The target is a NIPSNAP domain-containing protein from Actinomycetes, and the binder is a nanobody (VHH).

Target sequence: MVAASFGTMTFSETSPEPFSEFETVVELRRYTLHPGRRDELIELFEREFVEPQEAAGAHLFGLFRSRASPDEFVWLRGFRSMAERKAALEEFYFGPVWKEHRSAANETMIDSDNVLLLRPLRRGLASPPPGAGLHVTISPGAPPPDSVFAAFETEPSANTFPQLPVRTDGPFSVWFSRVASPGSFELVPTSRSLIR

Starting nanobody: QLQLVESGGGLVQPGGSLRLSCEASGFRVRSSTMAWYRQAPGKQRELVAFIVGFGRSNYADSVKGRFTISRDNAKNTVYLQMNSLRPEDTAIYYCAKLLPDAVGEPIIYWGKGTPVTVSS

Numbering runs sequentially along each chain, without an antibody scheme. The target's site has a helical face (Tyr93, Phe94, Trp98, Arg102 and Asn106), an acidic stretch from Met109 to Asn114, and a loop from Phe161 to Asp169. The nanobody's CDR1 meets the acidic stretch, CDR2 reaches the loop, and CDR3 spans all three regions. Every structure and outcome here is a computed view of the interface, not a laboratory measurement.

## Design 1: Arg28

The arginine 28 to glutamate variant, modelled with the target, is seemingly a much weaker binder than the starting design. In CDR1, Arg28 only grazes the target's Asp111, yet with glutamate the nanobody has no reliable placement. Repulsion between the acidic side chains is a plausible cause. The starting design remains the current lead.

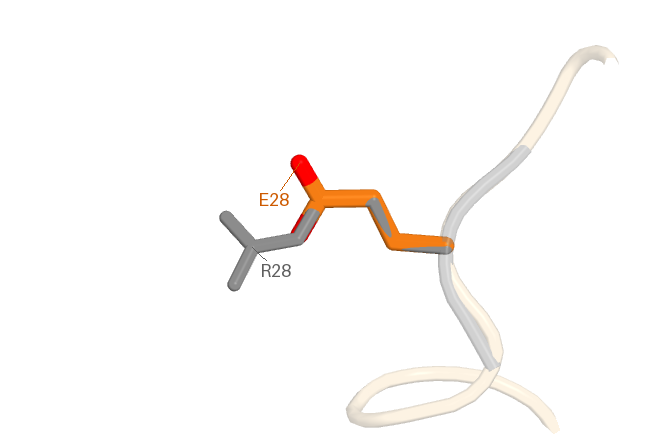
Arginine 28 to glutamate is overlaid on the earlier pose, with the old side chain gray, the new one orange, and no target residue (blue in other close-ups) near enough to draw. The close-ups each come from a single predicted structure, whose polar contacts are dashed; the discussion ignores those that don't recur across predictions.

## Design 2: Ser31

Changing serine 31 to arginine is predicted to hurt badly. This CDR1 serine hydrogen-bonds to the target's Asp111, and the variant yields no trustworthy complex. Arginine complements the local charge, but it may be too long for a spot where a small hydroxyl already reaches its partner.

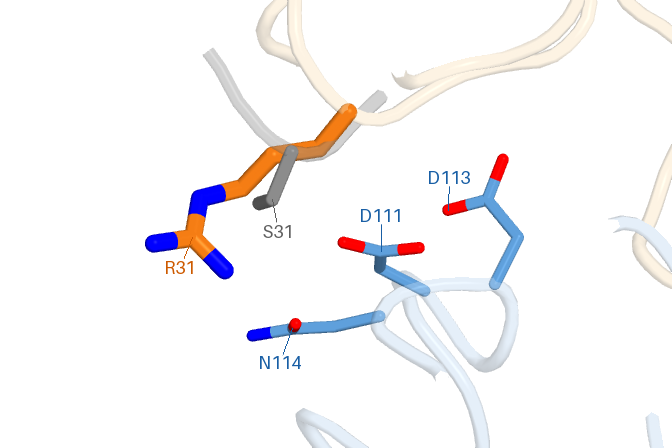
Serine 31 to arginine is shown with the target's Asp111, Asp113 and Asn114.

## Design 3: Leu99

Judged against the current lead, the leucine 99 to asparagine variant has a far looser predicted hold. Leu99 in CDR3 rests against the target's Asn106, Met109 and Asp111. With asparagine the binding arrangement becomes uncertain, perhaps because a short, polar amide cannot replace leucine's nonpolar surface.

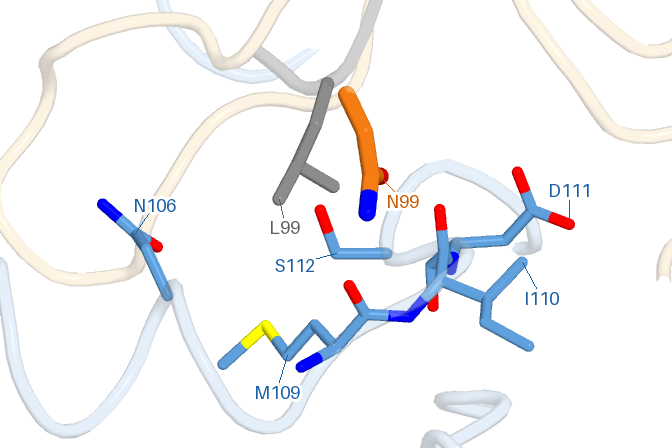
Leucine 99 to asparagine is overlaid on the earlier pose beside target residues Asn106 and Met109 through Ser112.

## Design 4: Asp101

The aspartate 101 to tryptophan variant is modelled as a much weaker binder. Asp101 in CDR3 hydrogen-bonds to the target's Trp98 and Asn106 and forms a salt bridge with its Arg102. Tryptophan removes the charge and adds a bulky ring, either of which could explain why no convincing complex emerges.

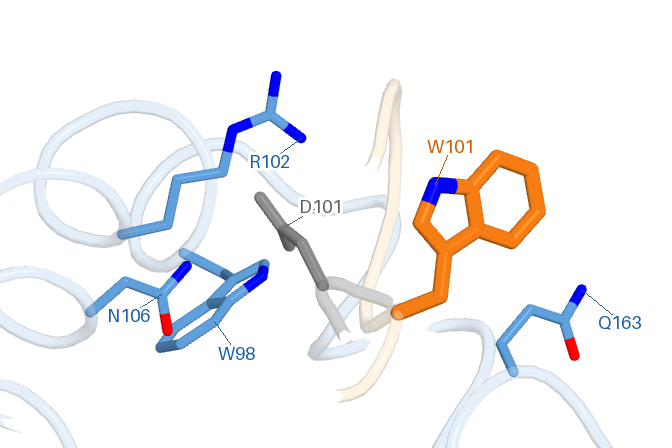
Aspartate 101 to tryptophan is shown with the target's Trp98, Arg102, Asn106 and Gln163.

## Design 5: Asp101

The aspartate 101 to methionine change seems to hurt predicted binding. Aspartate's hydrogen bonds and salt bridge give way to packing against the target's Tyr31, Trp98, Met109 and Ser112. The binder's Val103 gains a backbone hydrogen bond to target Arg102, but binder Ala102 loses contact with target Tyr93, Phe161 and Leu164. The new contacts apparently do not repay these losses.

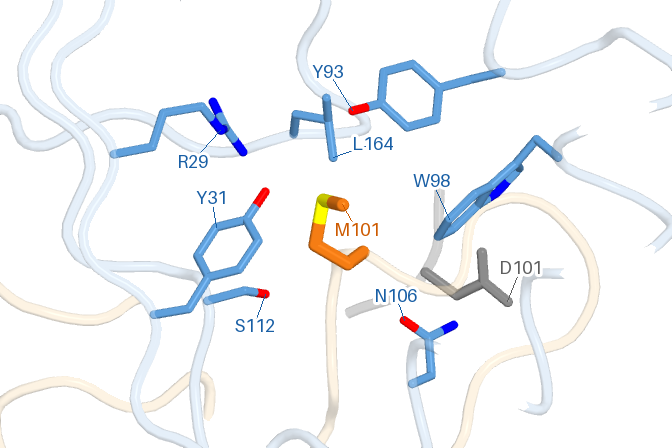
Aspartate 101 to methionine appears among target residues including Tyr31, Trp98, Asn106 and Ser112.

## Design 6: Asp101

Against the current lead, the aspartate 101 to proline variant's computed hold is far looser. No dependable pose remains. Proline cannot reproduce aspartate's polar bonds to the target's helical face, and it also restricts the backbone. Together with tryptophan and methionine, it suggests that the carboxylate itself matters, and Asp101 stays.

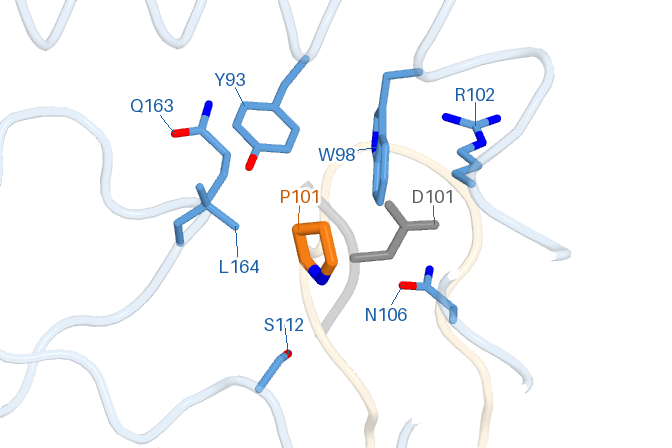
Aspartate 101 to proline appears among target residues including Trp98, Arg102 and Asn106.

## Design 7: Val52

The valine 52 to glutamine variant, modelled with the target, is seemingly a stronger binder. Val52 in CDR2 has no consistent partner, whereas the longer glutamine just reaches the target's Pro165. Meanwhile, the binder's Asp101 stops packing against target Arg102. These small shifts do not explain the gain. The design with Gln52 becomes the current lead.

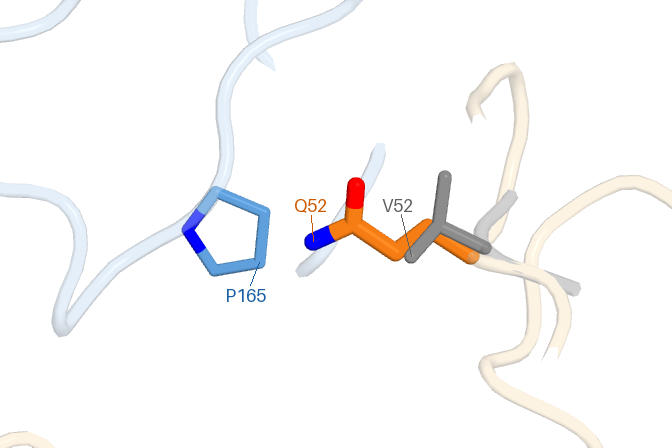
Valine 52 to glutamine is shown with the target's Pro165.

## Design 8: Gly26 and Lys97

Changing glycine 26 to alanine and lysine 97 to arginine together is predicted to hurt badly. Gly26 in CDR1 only brushes the target's Ile110. Lys97 in CDR3 lies against that isoleucine, hydrogen-bonds to its backbone and forms a salt bridge with target Asp111. The variant cannot be placed reliably. Arginine's broader tip may spoil this geometry, or alanine may strain CDR1, but the effects cannot be separated. Neither change is kept.

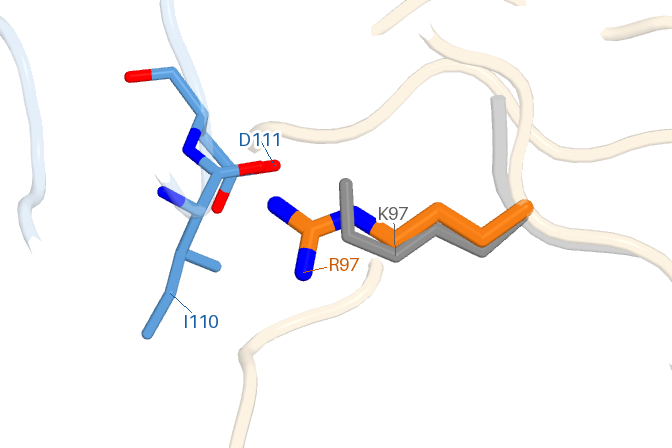
Lysine 97 to arginine is overlaid on the earlier pose beside the target's Ile110 and Asp111.

## Design 9: Leu99

Judged against the current lead, the leucine 99 to lysine variant's predicted hold is neither firmer nor looser. Lysine keeps leucine's packing against target Asn106 and Met109, drops that against Asp111, and hydrogen-bonds to Asn106 and Ser112. The binder's Val103 trades packing for a backbone hydrogen bond with target Arg102. Lysine's long hydrocarbon stem probably stands in for leucine as asparagine cannot. Leu99 stays.

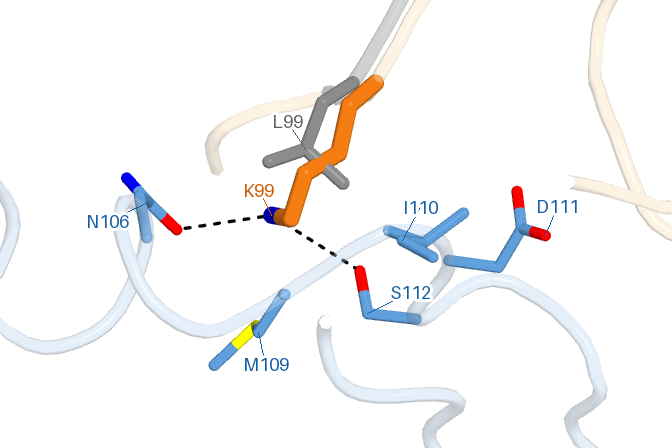
Leucine 99 to lysine is shown with target residues Asn106 and Met109 through Ser112.

## Design 10: Gly55

The glycine 55 to aspartate variant is modelled as a much weaker binder. Gly55 in CDR2 lightly touches the target's Thr168, and aspartate leaves the pose in doubt. CDR2 may need glycine's backbone freedom, or the added charge may repel the target's Asp169.

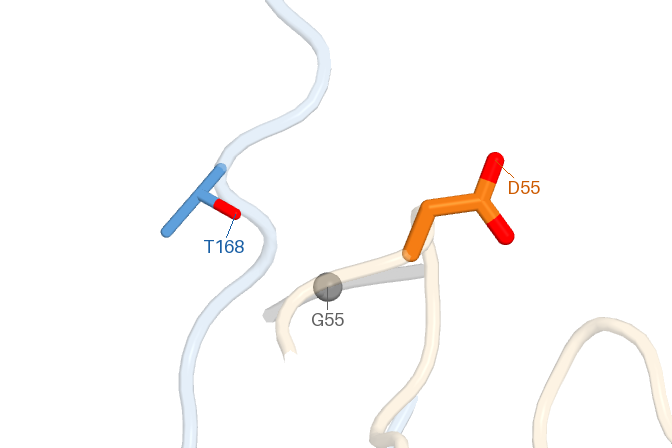
Glycine 55 to aspartate is overlaid on the earlier pose beside the target's Thr168.

## Design 11: Val103 and Ile107

Changing valine 103 to serine and isoleucine 107 to threonine, both in CDR3, seems to help predicted binding. Where valine leans on the target's Trp98 and Arg102, serine hydrogen-bonds to them, and the binder's Asp101 gains packing against both. Binder position 107 only skims target Asn106, before and after. The polar contacts may contribute, but neither change can take the credit alone. Both join Gln52 in the current lead.

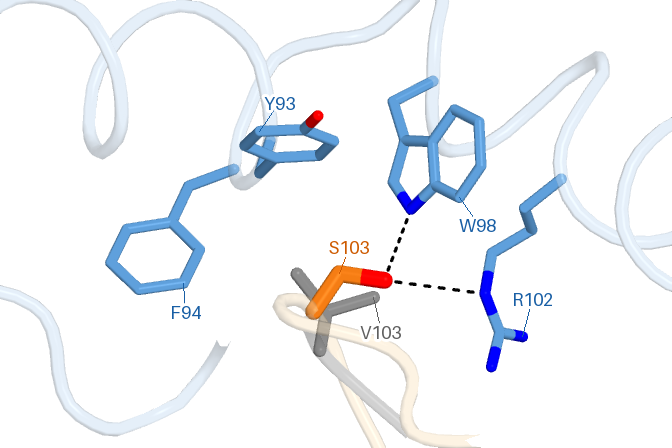
Valine 103 to serine is shown with the target's Tyr93, Phe94, Trp98 and Arg102.

## Design 12: Arg28

Against the current lead, the arginine 28 to threonine variant's computed hold is about the same. Threonine grazes target Asp111 as arginine does, while the binder's Ser103 loses its hydrogen bond to target Arg102. Positive charge thus looks dispensable at position 28, which points to negative charge as glutamate's likely problem. Arg28 stays.

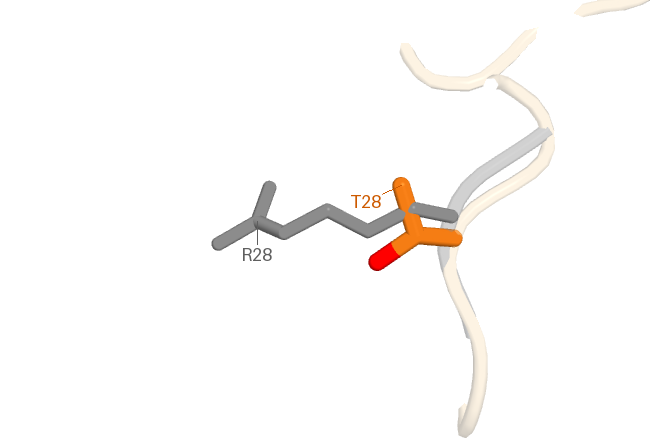
Arginine 28 to threonine is shown with no target residue near enough to draw.

## Design 13: Thr33

The threonine 33 to tyrosine variant, modelled with the target, is seemingly a far weaker binder. Thr33 in CDR1 hydrogen-bonds to the target's Asp113 through both backbone and side chain. Tyrosine gives up these bonds and lies against target Pro165, while the binder's Phe54 gains a backbone-to-backbone hydrogen bond with target Asp169. The bonds to Asp113 appear to be worth much more than their replacements.

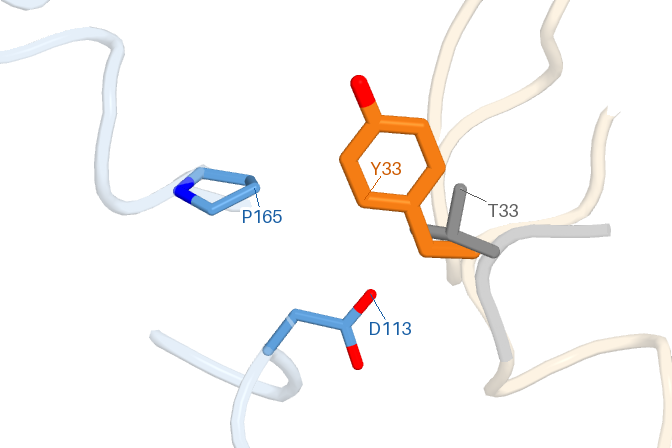
Threonine 33 to tyrosine is shown with the target's Asp113 and Pro165.

## Design 14: Tyr109

The tyrosine 109 to tryptophan change is predicted to help. At the end of the binder's CDR3, either ring makes only glancing contact with the target's His34 and Met109, so the contacts do not account for the gain. The larger ring might support the base of CDR3. Trp109 is carried into the current lead.

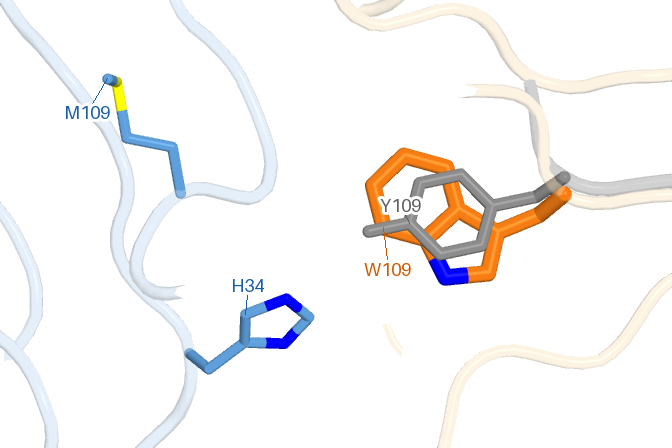
Tyrosine 109 to tryptophan is shown with the target's His34 and Met109.

## Design 15: Arg56

Judged against the current lead, the arginine 56 to asparagine variant has a far looser predicted hold. Arg56 in CDR2 rests against the target's Thr168, and with asparagine no reliable complex is found. The cause could be lost reach or lost positive charge near the target's Asp169, although the current lead shows no salt bridge there.

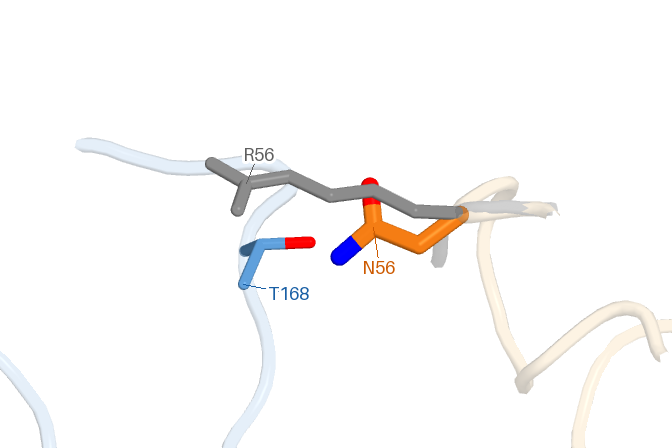
Arginine 56 to asparagine is overlaid on the earlier pose beside the target's Thr168.

## Design 16: Ala102 and Ser103

The variant combining alanine 102 to valine with serine 103 to arginine is modelled as a weaker binder. In CDR3, valine keeps alanine's contacts with target Tyr93, Phe161 and Leu164, adding Phe94 and Gln163. Arginine exchanges serine's hydrogen bonds for ones to the backbone of target Phe94 and Gly95, and lies along the helical face close to the target's Lys99, another positive charge.

The binder's Pro100 and Asp101 also lose their packing against target Pro165 and Trp98, respectively. Crowding or repulsion may outweigh the added contacts, though neither change can be singled out. Both are dropped.

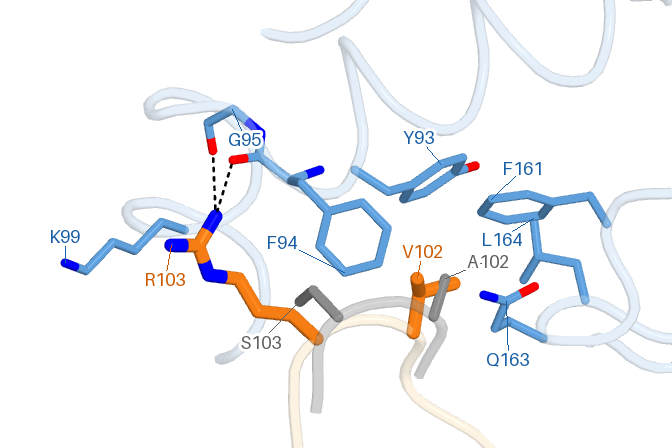
Alanine 102 to valine and serine 103 to arginine appear among target residues including Tyr93, Phe94, Lys99, Phe161 and Leu164.

## Design 17: Ser103

The serine 103 to leucine change seems to do next to nothing to predicted binding. Hydrogen bonds to the target's Trp98 and Arg102 give way to packing against those residues and its Phe94 and Lys99. Broader packing apparently compensates, so serine's hydrogen bonds do not look essential. The current lead keeps Ser103.

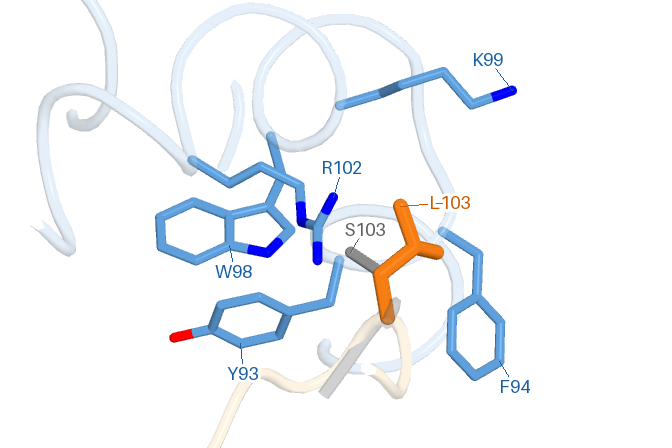
Serine 103 to leucine is shown with the target's Tyr93, Phe94, Trp98, Lys99 and Arg102.

## Design 18: Arg56

Against the current lead, the arginine 56 to glutamine variant's computed hold is far looser. Arginine sits against the target's Thr168, whereas glutamine leaves the nanobody without a clear placement. Glutamine is longer than asparagine yet also fares poorly, suggesting that this position needs arginine's charge or its full length.

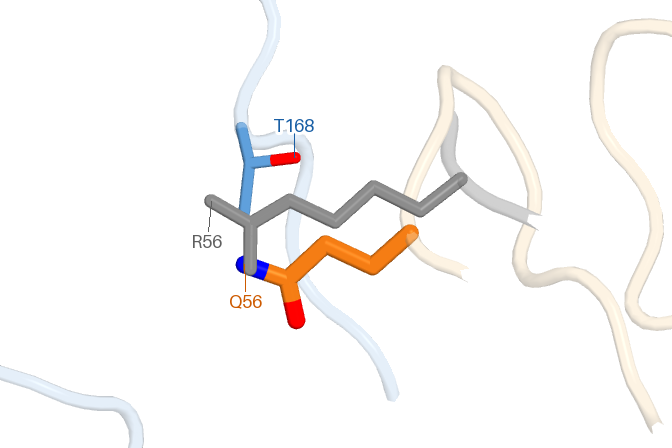
Arginine 56 to glutamine is shown with the target's Thr168.

## The resulting design

The best design overall is design 14, which carries valine 52 to glutamine, valine 103 to serine, isoleucine 107 to threonine and tyrosine 109 to tryptophan. It is predicted to bind far better than the starting nanobody, and its interface is modelled with confidence.

Final nanobody: QLQLVESGGGLVQPGGSLRLSCEASGFRVRSSTMAWYRQAPGKQRELVAFIQGFGRSNYADSVKGRFTISRDNAKNTVYLQMNSLRPEDTAIYYCAKLLPDASGEPTIWWGKGTPVTVSS

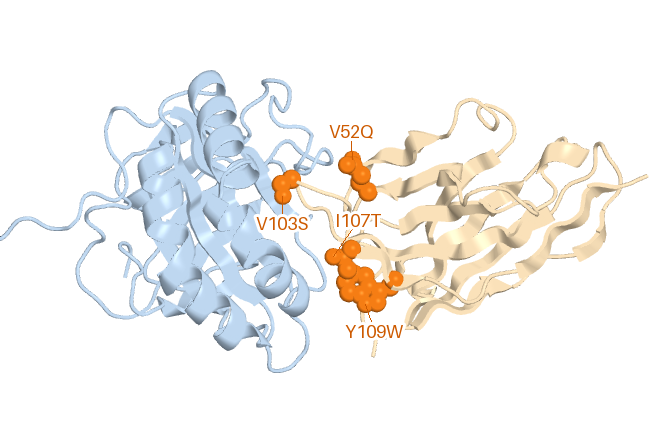
The whole final complex shows the target in pale blue, the binder in pale orange, and the side chains that differ from the start as orange spheres.

## What this target wants

Along the target's acidic stretch, the predictions favor small hydroxyl side chains: the binder's Ser31 and Ser32 for target Asp111, and its Thr33 for target Asp113. The binder's Lys97 adds a salt bridge to Asp111, and its position 99 appears to need a sizeable hydrocarbon portion, as in leucine or lysine.

Against the helical face, they favor aspartate at binder position 101, paired with target Arg102. The binder's small Ala102 fits against target Tyr93, Phe161 and Leu164, while its position 103 accepts serine or leucine. In CDR2, Phe54 supplies packing, and Gly55 and Arg56 are best retained.

The predicted gains lie around this core, in the binder's Gln52, Trp109, and Ser103 together with Thr107. The predictions argue against acidic residues at binder positions 28 and 55, bulky ones at 31 and 33, asparagine at 99, neutral amides at 56 and loss of the carboxylate at 101. They also disfavor the pairs Ala26 with Arg97 and Val102 with Arg103.